User: The target is an HTH LytTR-type domain-containing protein from Eubacteriales.

Target sequence: MKSIEENNAPYISIMHQRCPLRVYLSTILYAETFKNAVYIHTDAGVFKTYITFEKFCESLCDLRFIGCYKGCVVNMDRVSKIHGDDFLMDNGERVQIRKRGGTKVKKSFLQYVLLKQVYLENKIS

Starting nanobody, numbered sequentially like the target: QVQLQESGGGLVQPGGSLRLSCAASGSDFSNYDMGWYRQPPGKQREWVATILDDGGTLYADSVKGRFAISRDNAKNTVYLQMNDLKPEDTAVYYCNALYNRRMSWGQGTQVTVSS

The two are predicted to dock like this:
């Protein structure tokens, strides 16, 4: 069972320190851009890759990711809860939610968690 | 692990009011984002209101201005004050606790708005 999940697990391929690296989406907490690079925060650490944020987001192509502020996406599967104007990640990190339009981001997250739980309940039943 | 129990549902006429209560048992109530969801007849469960651990509140557009969520951490209780009720508010209302990516649910309380 574990090997089947690994074979079907979604990932992206990046160039990090001149080496191709496979980054599984489930391991990503959030990613943010600075200048000409994307910094991908994962369970295994932070990987820097030289790519535009737009191209990076296109490579993700997955509904679990939501823009929380300009140049940053968060993995909603890795959010424990909302705390004030931050997402509290399941590893204890806090990722800021933009103030302008932040209510929409919070509502989208709450809807995402509900829909995912309903999906899982229907799949089991 | 948190256990949730709703109360306060019932039959009410349009324009009426009800107050729902949700008693939580278990530790760490103050750390949870608490909320109310509802499931109208024949429809999927939908979000109604959330009160965050710091007291901040969020409301679905359909209930904003008519419903008010509050919490009393000393009593481990969340409330939903529902005013100006409409037939479309008819649903089973569920209390919800969010922590560590998981939603915990109560058993639900029926609210029926009928003339």
């Amino acid at each position: 069972m574990k090997s089947i999940e690994e074979n079907n697990a979604p990932y992206i391929s990046i160039m990090h320190q001149r080496c191709p690296l496979r980054v599984y989406l489930s391991t990503i907490l959030y990613a943010e851009t600075f200048k000409n690079a994307v910094y991908i925060h994962t369970d295994a650490g932070v990987f820097k890759t030289y790519i535009t944020f737009e191209k990076f987001c296109e490579s993700l192509c997955d509904l679990r990711f939501i823009g929380c502020y300009k140049g940053c996406v968060v993995n909603m599967d890795r959010v424990s809860k909302i705390h004030g104007d931050d997402f509290l990640m399941d590893n204890g990190e806090r990722v800021q939610i933009r103030k302008r339009g932040g209510t929409k981001v919070k509502k989208s997250f709450l809807q995402y968690v509900l829909l995912k739980q309903v999906y899982l309940e229907n799949k089991i039943s | 692990q948190v256990q949730l129990q709703e109360s306060g549902g019932g039959l009410v006429q349009p324009g009426g009011s009800l107050r729902l209560s949700c008693a939580a048992s278990g530790s760490d109530f103050s750390n949870y984002d608490m909320g109310w969801y509802r499931q109208p007849p024949g429809k999927q469960r939908e979000w109604v209101a959330t009160i965050l651990d710091d007291g901040g509140t969020l409301y679905a557009d359909s209930v904003k201005g008519r419903f008010a969520i509050s919490r009393d951490n000393a009593k481990n209780t969340v409330y939903l004050q529902m005013n100006d009720l409409k037939p479309e508010d008819t649903a089973v209302y569920y209390c919800n606790a969010l922590y560590n990516r998981r939603m915990s649910w109560g058993q639900g309380t029926q609210v029926t708005v009928s003339s």

Advisor: All structures and binding outcomes here are computed predictions, not measurements.

User: In the binder's CDR3, Arg101 forms a salt bridge with target Asp90, lies near the like-charged Arg78 and bonds backbone to backbone with Ser80. Does changing arginine 101 to tyrosine enhance binding?

Advisor: No, predicted binding is essentially unaltered, so the change is dropped. Tyrosine keeps the backbone bond and rests against target Val113 and Lys116. Those contacts, and relief from charge repulsion, may offset the lost salt bridge.

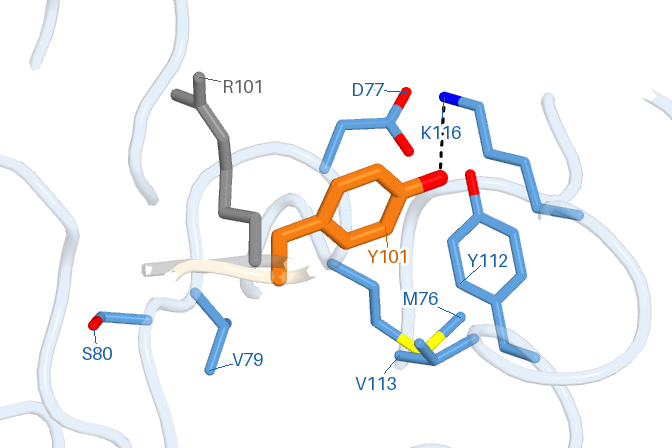
Arginine 101 to tyrosine near Ser80, Val113 and Lys116, with the old side chain gray, the new orange and target residues blue. Dashes in these pictures mark polar contacts in a single prediction; a bond that most other predictions lack is treated as absent in the text.

User: Leu52 in CDR2 sits against target Ile82. Is binding impaired by leucine 52 to lysine?

Advisor: Yes, predicted binding is severely impaired. The model cannot place this mutant reliably, but a charge probably suits that hydrophobic contact poorly.

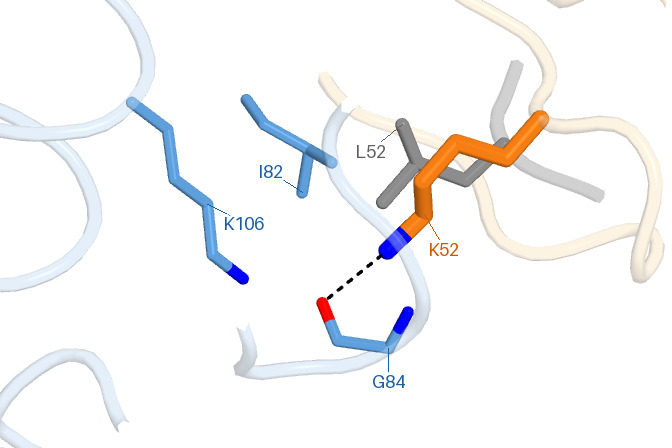
Leucine 52 to lysine, with target Ile82, Gly84 and Lys106.

User: Binder Leu52 touches target Ile82, and CDR3's Tyr99 touches target Lys81. Do leucine 52 to alanine and tyrosine 99 to arginine together make a better or a worse binder?

Advisor: A worse binder, as modelled. Alanine hardly reaches Ile82, arginine only grazes target Ser80, and CDR2 loses several other contacts. Reduced packing is a plausible cause, though either change could be responsible.

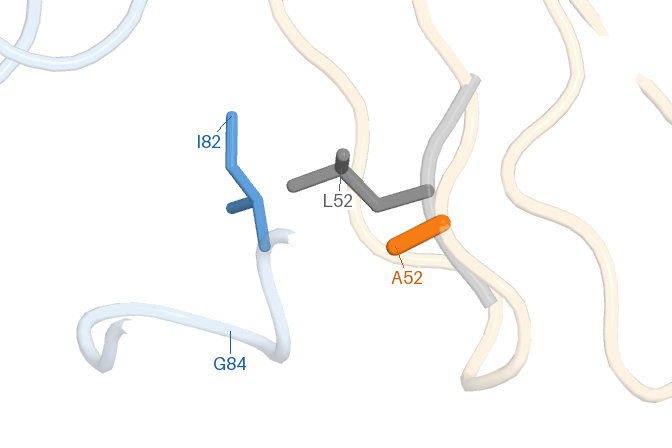
Leucine 52 to alanine, with target Ile82 and Gly84.

User: CDR1's Asp33 touches target Lys81 and hydrogen-bonds to the Ile82 backbone, while binder Arg101 pairs with target Asp90. Would you expect aspartate 33 to valine plus arginine 101 to valine to destabilise the complex?

Advisor: Yes, it is likely destabilised. Both valines make only glancing contact, and binder Leu98 loses its hold on target Lys81 and Phe109. Valine's side chain cannot hydrogen-bond, which may matter at either position.

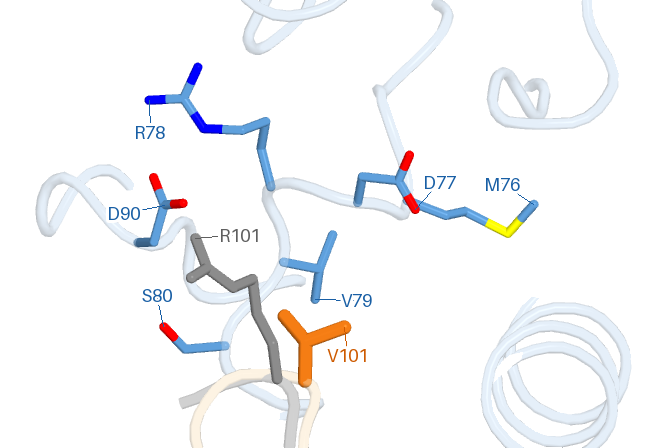
Arginine 101 to valine, with target Arg78, Ser80 and Asp90.

User: CDR2's Thr50 lies against Leu110 on a target helix. Is the threonine 50 to glutamate mutant stronger or weaker than the best design so far?

Advisor: Weaker, by prediction. Glutamate still touches Leu110, but contacts with target His83 and Lys81 are lost elsewhere. Holding a carboxylate against a hydrophobic side chain is probably costly.

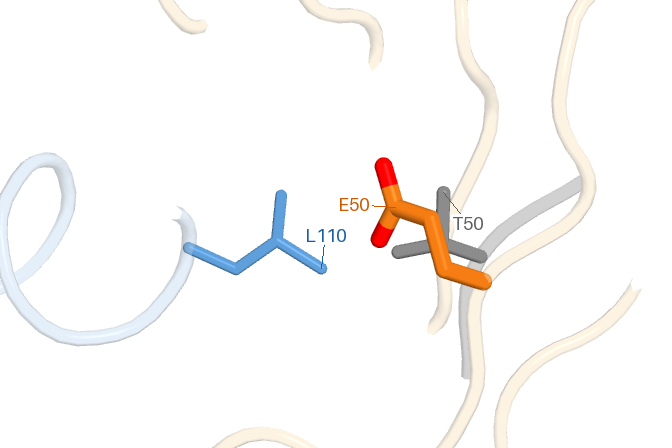
Threonine 50 to glutamate, with target Leu110.

User: Binder Asp33 and Tyr99 both touch target Lys81, and Asp33 bonds to the Ile82 backbone. Does aspartate 33 to asparagine with tyrosine 99 to glycine enhance binding?

Advisor: Yes, it enhances predicted binding, and this mutant becomes the best design so far. Asparagine keeps the Ile82 bond, while glycine only brushes target Ser80. A neutral amide may suit that backbone better than an acid, but the changes cannot be credited separately.

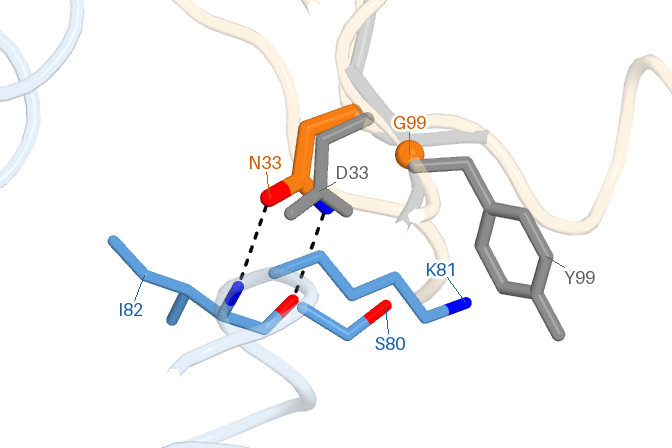
Aspartate 33 to asparagine and tyrosine 99 to glycine, with target Ser80, Lys81 and Ile82.

User: The binder's new Gly99 scarcely meets target Ser80. Is binding impaired by glycine 99 to lysine?

Advisor: No, it is predicted to be preserved, and glycine stays. Lysine makes just as little contact. Neighbouring Asn100 gains hydrogen bonds to Ser80, without a net benefit.

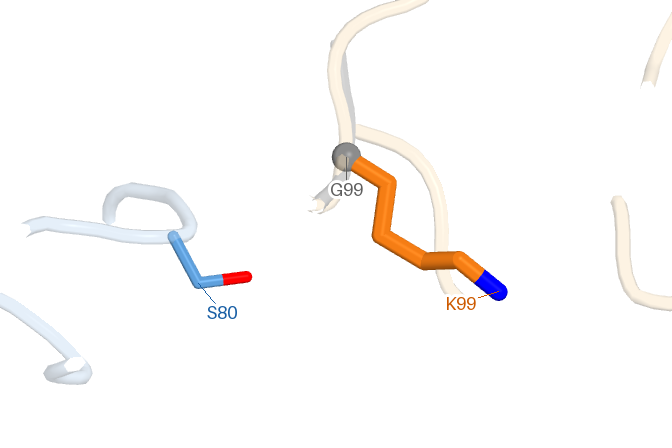
Glycine 99 to lysine, with target Ser80.

User: Binder Asn33 bonds to the target's Ile82 backbone. CDR3's Met103 touches target Val113 and Leu114, and its backbone bonds to Gln117. Do asparagine 33 to phenylalanine and methionine 103 to isoleucine make a better or a worse binder?

Advisor: A much worse one in the prediction, with no dependable binding arrangement. Phenylalanine adds bulk and cannot make asparagine's hydrogen bond, though this pair alone cannot assign blame.

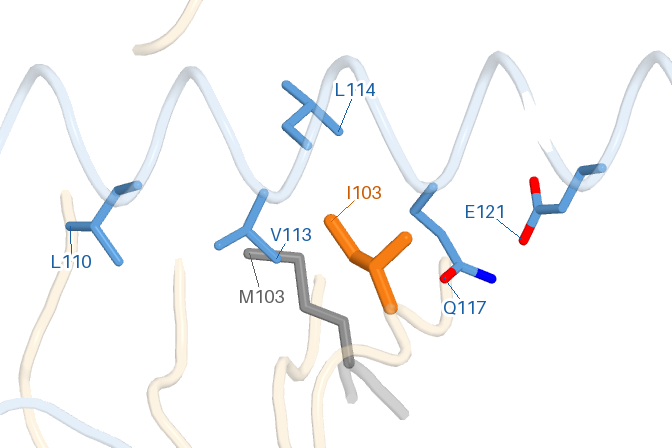
Methionine 103 to isoleucine, with target Val113, Leu114 and Gln117.

User: CDR2's Asp54 only skims target Gly84. Would you expect aspartate 54 to asparagine to destabilise the complex?

Advisor: No, stability likely stays the same, and the change is not kept. Asparagine is equally peripheral, so the charge here seems to matter little.

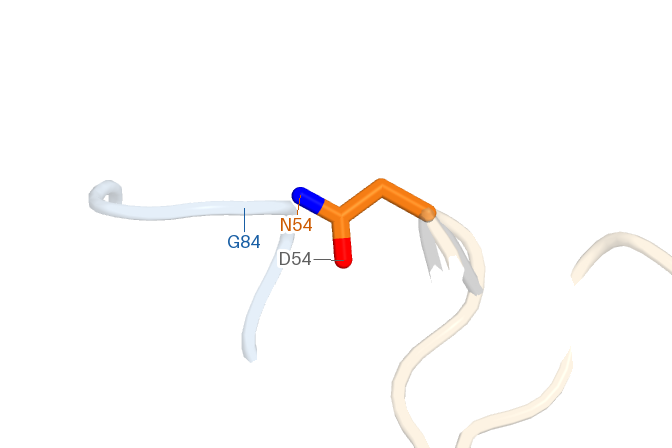
Aspartate 54 to asparagine, with target Gly84.

User: CDR2's Tyr59 bonds through its backbone to target Lys107. Is the tyrosine 59 to tryptophan mutant stronger or weaker?

Advisor: Neither; it is predicted to bind equivalently, and tyrosine stays. The bond survives, presumably because it does not depend on the side chain.

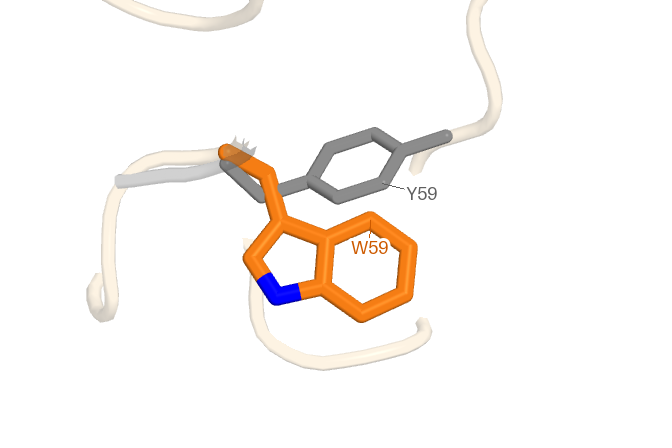
Tyrosine 59 to tryptophan, with no target residue close enough to draw.

User: Binder Leu52 still rests on target Ile82. Does leucine 52 to asparagine enhance binding?

Advisor: No, it reduces predicted binding. Asparagine only grazes Ile82 and Gly84, and binder Thr50 and Tyr59 lose their contacts with the target helix. Together with the lysine and alanine mutants, this suggests the position needs a sizeable hydrophobic side chain.

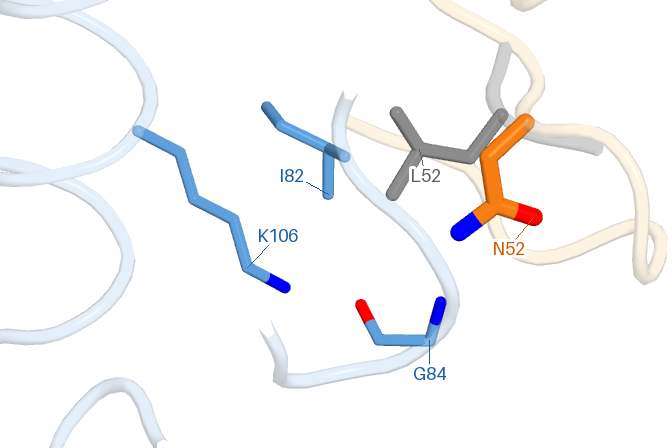
Leucine 52 to asparagine, with target Ile82 and Gly84.

User: Binder Arg101 still pairs with target Asp90 beside Arg78, and bonds to the Asp77 and Ser80 backbones. Is binding impaired by arginine 101 to asparagine?

Advisor: Not at all; predicted binding is enhanced, making this the best design so far. Asparagine keeps the Ser80 bond and hydrogen-bonds to the backbones of target Met76 and Val79, while binder Asn100 gains bonds to Ser80. Tyrosine also removed the charge without helping, so the short amide's hydrogen bonding probably contributes.

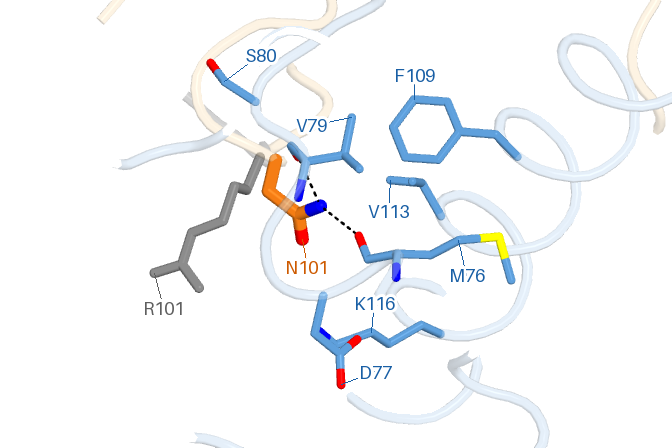
Arginine 101 to asparagine, with target Met76, Asp77, Val79 and Ser80.

User: CDR1's Asn31 bonds through its backbone to target Lys81, and CDR2's Leu58 lies along target Lys106. Do asparagine 31 to serine and leucine 58 to arginine make a better or a worse binder?

Advisor: A far worse binder, as computed. Serine keeps the backbone bond, but arginine brings a positive charge close to Lys106, and binder Thr50, Asp53 and Tyr59 each lose a contact. Repulsion may be disturbing CDR2.

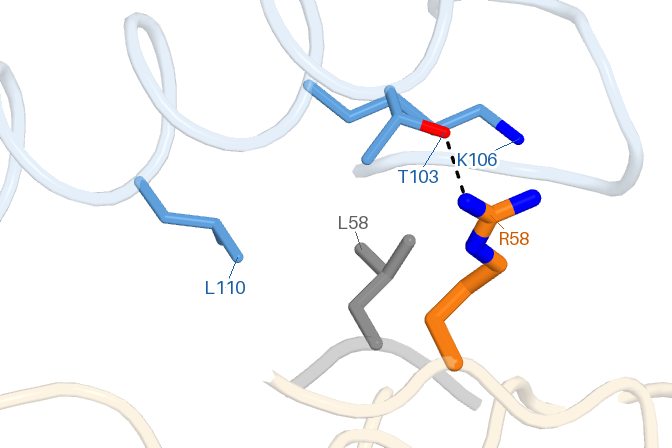
Leucine 58 to arginine, with target Thr103, Lys106 and Leu110.

User: With binder Asn31 making that backbone bond to target Lys81, would you expect asparagine 31 to serine alone to destabilise the complex?

Advisor: No, stability likely stays the same, and asparagine is retained. The bond persists with serine, which points to Arg58 as the cause of the previous mutant's large drop.

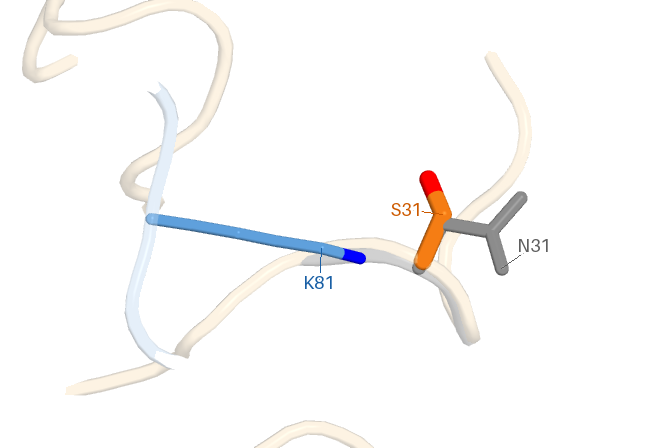
Asparagine 31 to serine, with target Lys81.

User: Binder Asn33 hydrogen-bonds to the target's Ile82 backbone. Is the asparagine 33 to tyrosine mutant stronger or weaker?

Advisor: Much weaker by prediction, and no convincing complex emerges. The ring is probably too large for a position so close to the target strand, and its hydroxyl too far out to replace the amide.

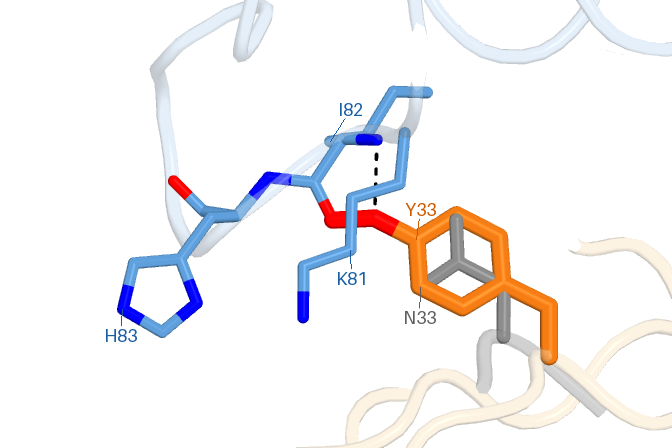
Asparagine 33 to tyrosine, with target Lys81, Ile82 and His83.

User: Binder Met103 touches target Val113 and Leu114, with a backbone bond to Gln117. Does methionine 103 to asparagine enhance binding?

Advisor: Yes, it enhances predicted binding, and this is now the best design so far. Asparagine hydrogen-bonds to the Val113 backbone. The binder's framework Tyr37 gains contact with Val113 and a bond to the Leu110 backbone, although Asn100 loses its Ser80 bonds. A shorter side chain may let the target helix settle closer.

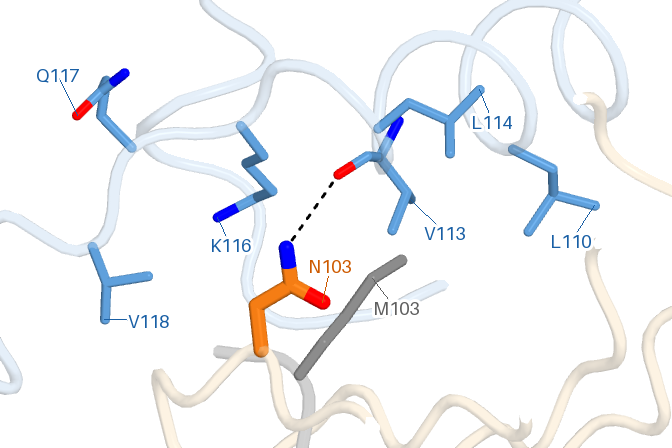
Methionine 103 to asparagine, with target Leu110, Val113, Leu114 and Gln117.

User: Binder Gly99 lightly brushes target Ser80 and Lys81. Is binding impaired by glycine 99 to asparagine?

Advisor: No, it is preserved in the prediction, and glycine remains. Asparagine adds no real contact. Binder Asn101 loses bonds it had been making to target Ser80 and Asp90, and the contacts do not explain why that costs so little.

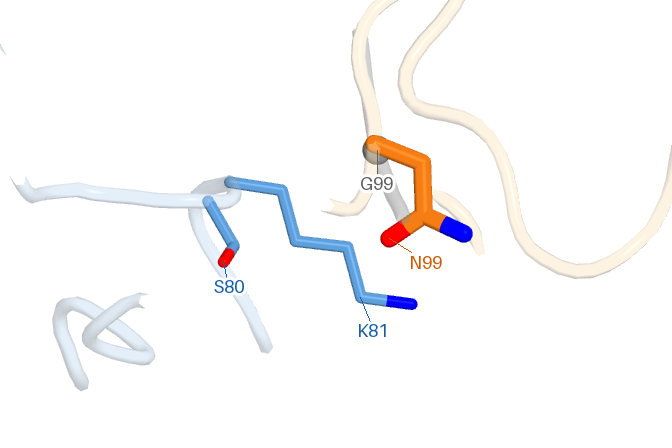
Glycine 99 to asparagine, with target Ser80 and Lys81.

User: Binder Asn33 now touches target Lys81 as well as bonding to the Ile82 backbone. Does asparagine 33 to tryptophan make a better or a worse binder?

Advisor: A far worse predicted binder, which the model cannot position with confidence. As with phenylalanine and tyrosine, the likely problem is a bulky ring where a small hydrogen-bonding group fits.

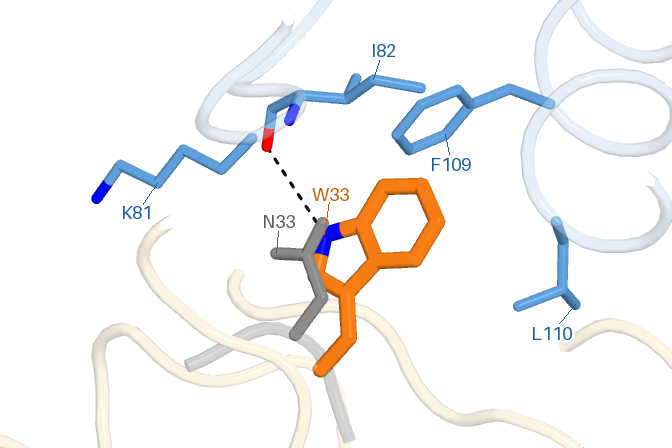
Asparagine 33 to tryptophan, with target Lys81, Ile82, Phe109 and Leu110.

User: Binder Asn103 bonds to the target's Val113 backbone. Would you expect asparagine 103 to leucine to destabilise the complex?

Advisor: No, stability likely stays the same, so asparagine is kept. Leucine trades the hydrogen bond for packing against Val113 and Gln117. That bond therefore seems dispensable, and the gain over methionine may owe more to shape than polarity.

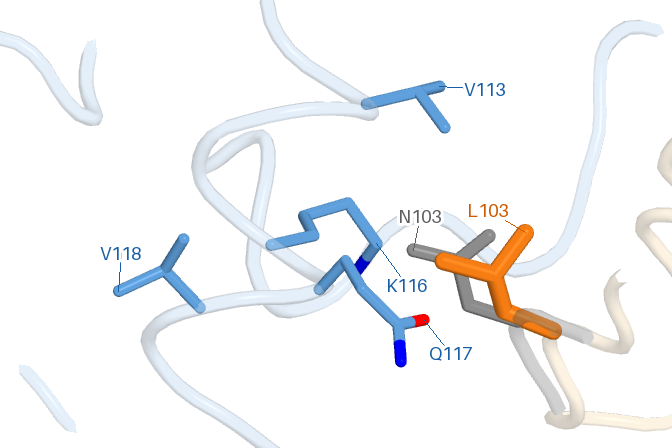
Asparagine 103 to leucine, with target Val113 and Gln117.

User: Which design is best overall?

Advisor: The one combining aspartate 33 to asparagine, tyrosine 99 to glycine, arginine 101 to asparagine and methionine 103 to asparagine. It is predicted to bind far better than the starting nanobody, with a confidently modelled interface.

Final sequence: QVQLQESGGGLVQPGGSLRLSCAASGSDFSNYNMGWYRQPPGKQREWVATILDDGGTLYADSVKGRFAISRDNAKNTVYLQMNDLKPEDTAVYYCNALGNNRNSWGQGTQVTVSS

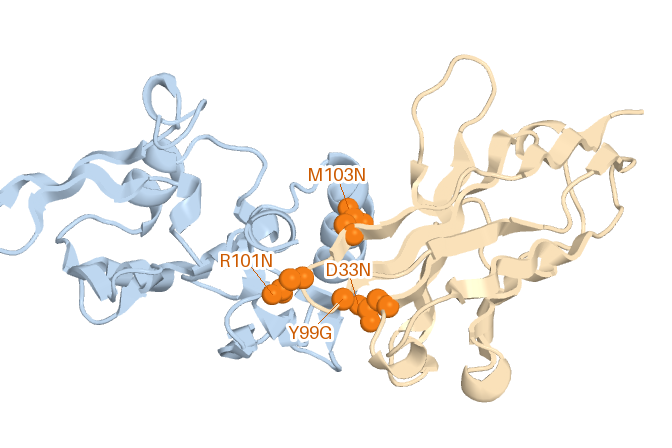
The whole final complex, with the target pale blue, the binder pale orange and side chains that differ from the start as orange spheres.

User: What does this target want from a binder?

Advisor: Along the target strand from Ser80 to His83, the predictions favor compact polar residues. Binder Asn33 bonds to the Ile82 backbone, and Asn101 reaches Ser80 and Asp90. Hydrophobic Leu52 covers Ile82, while binder Leu98 touches Lys81 and Phe109.

On the target's helical face, they favor uncharged contacts: binder Thr50 and Leu58 against Leu110, and asparagine or leucine at 103 beside Val113. Framework Tyr37, Arg45, Trp47 and Trp105 also line this face, and binder Asp53 and Asp61 form salt bridges with target Lys81 and Lys107, though none of these six was varied.

Binder positions 31, 54, 59 and 99 tolerate the single changes tried. The predictions argue against aromatic rings at 33, polar or charged residues at 52, an acid at 50, and a positive charge at 58 beside target Lys106.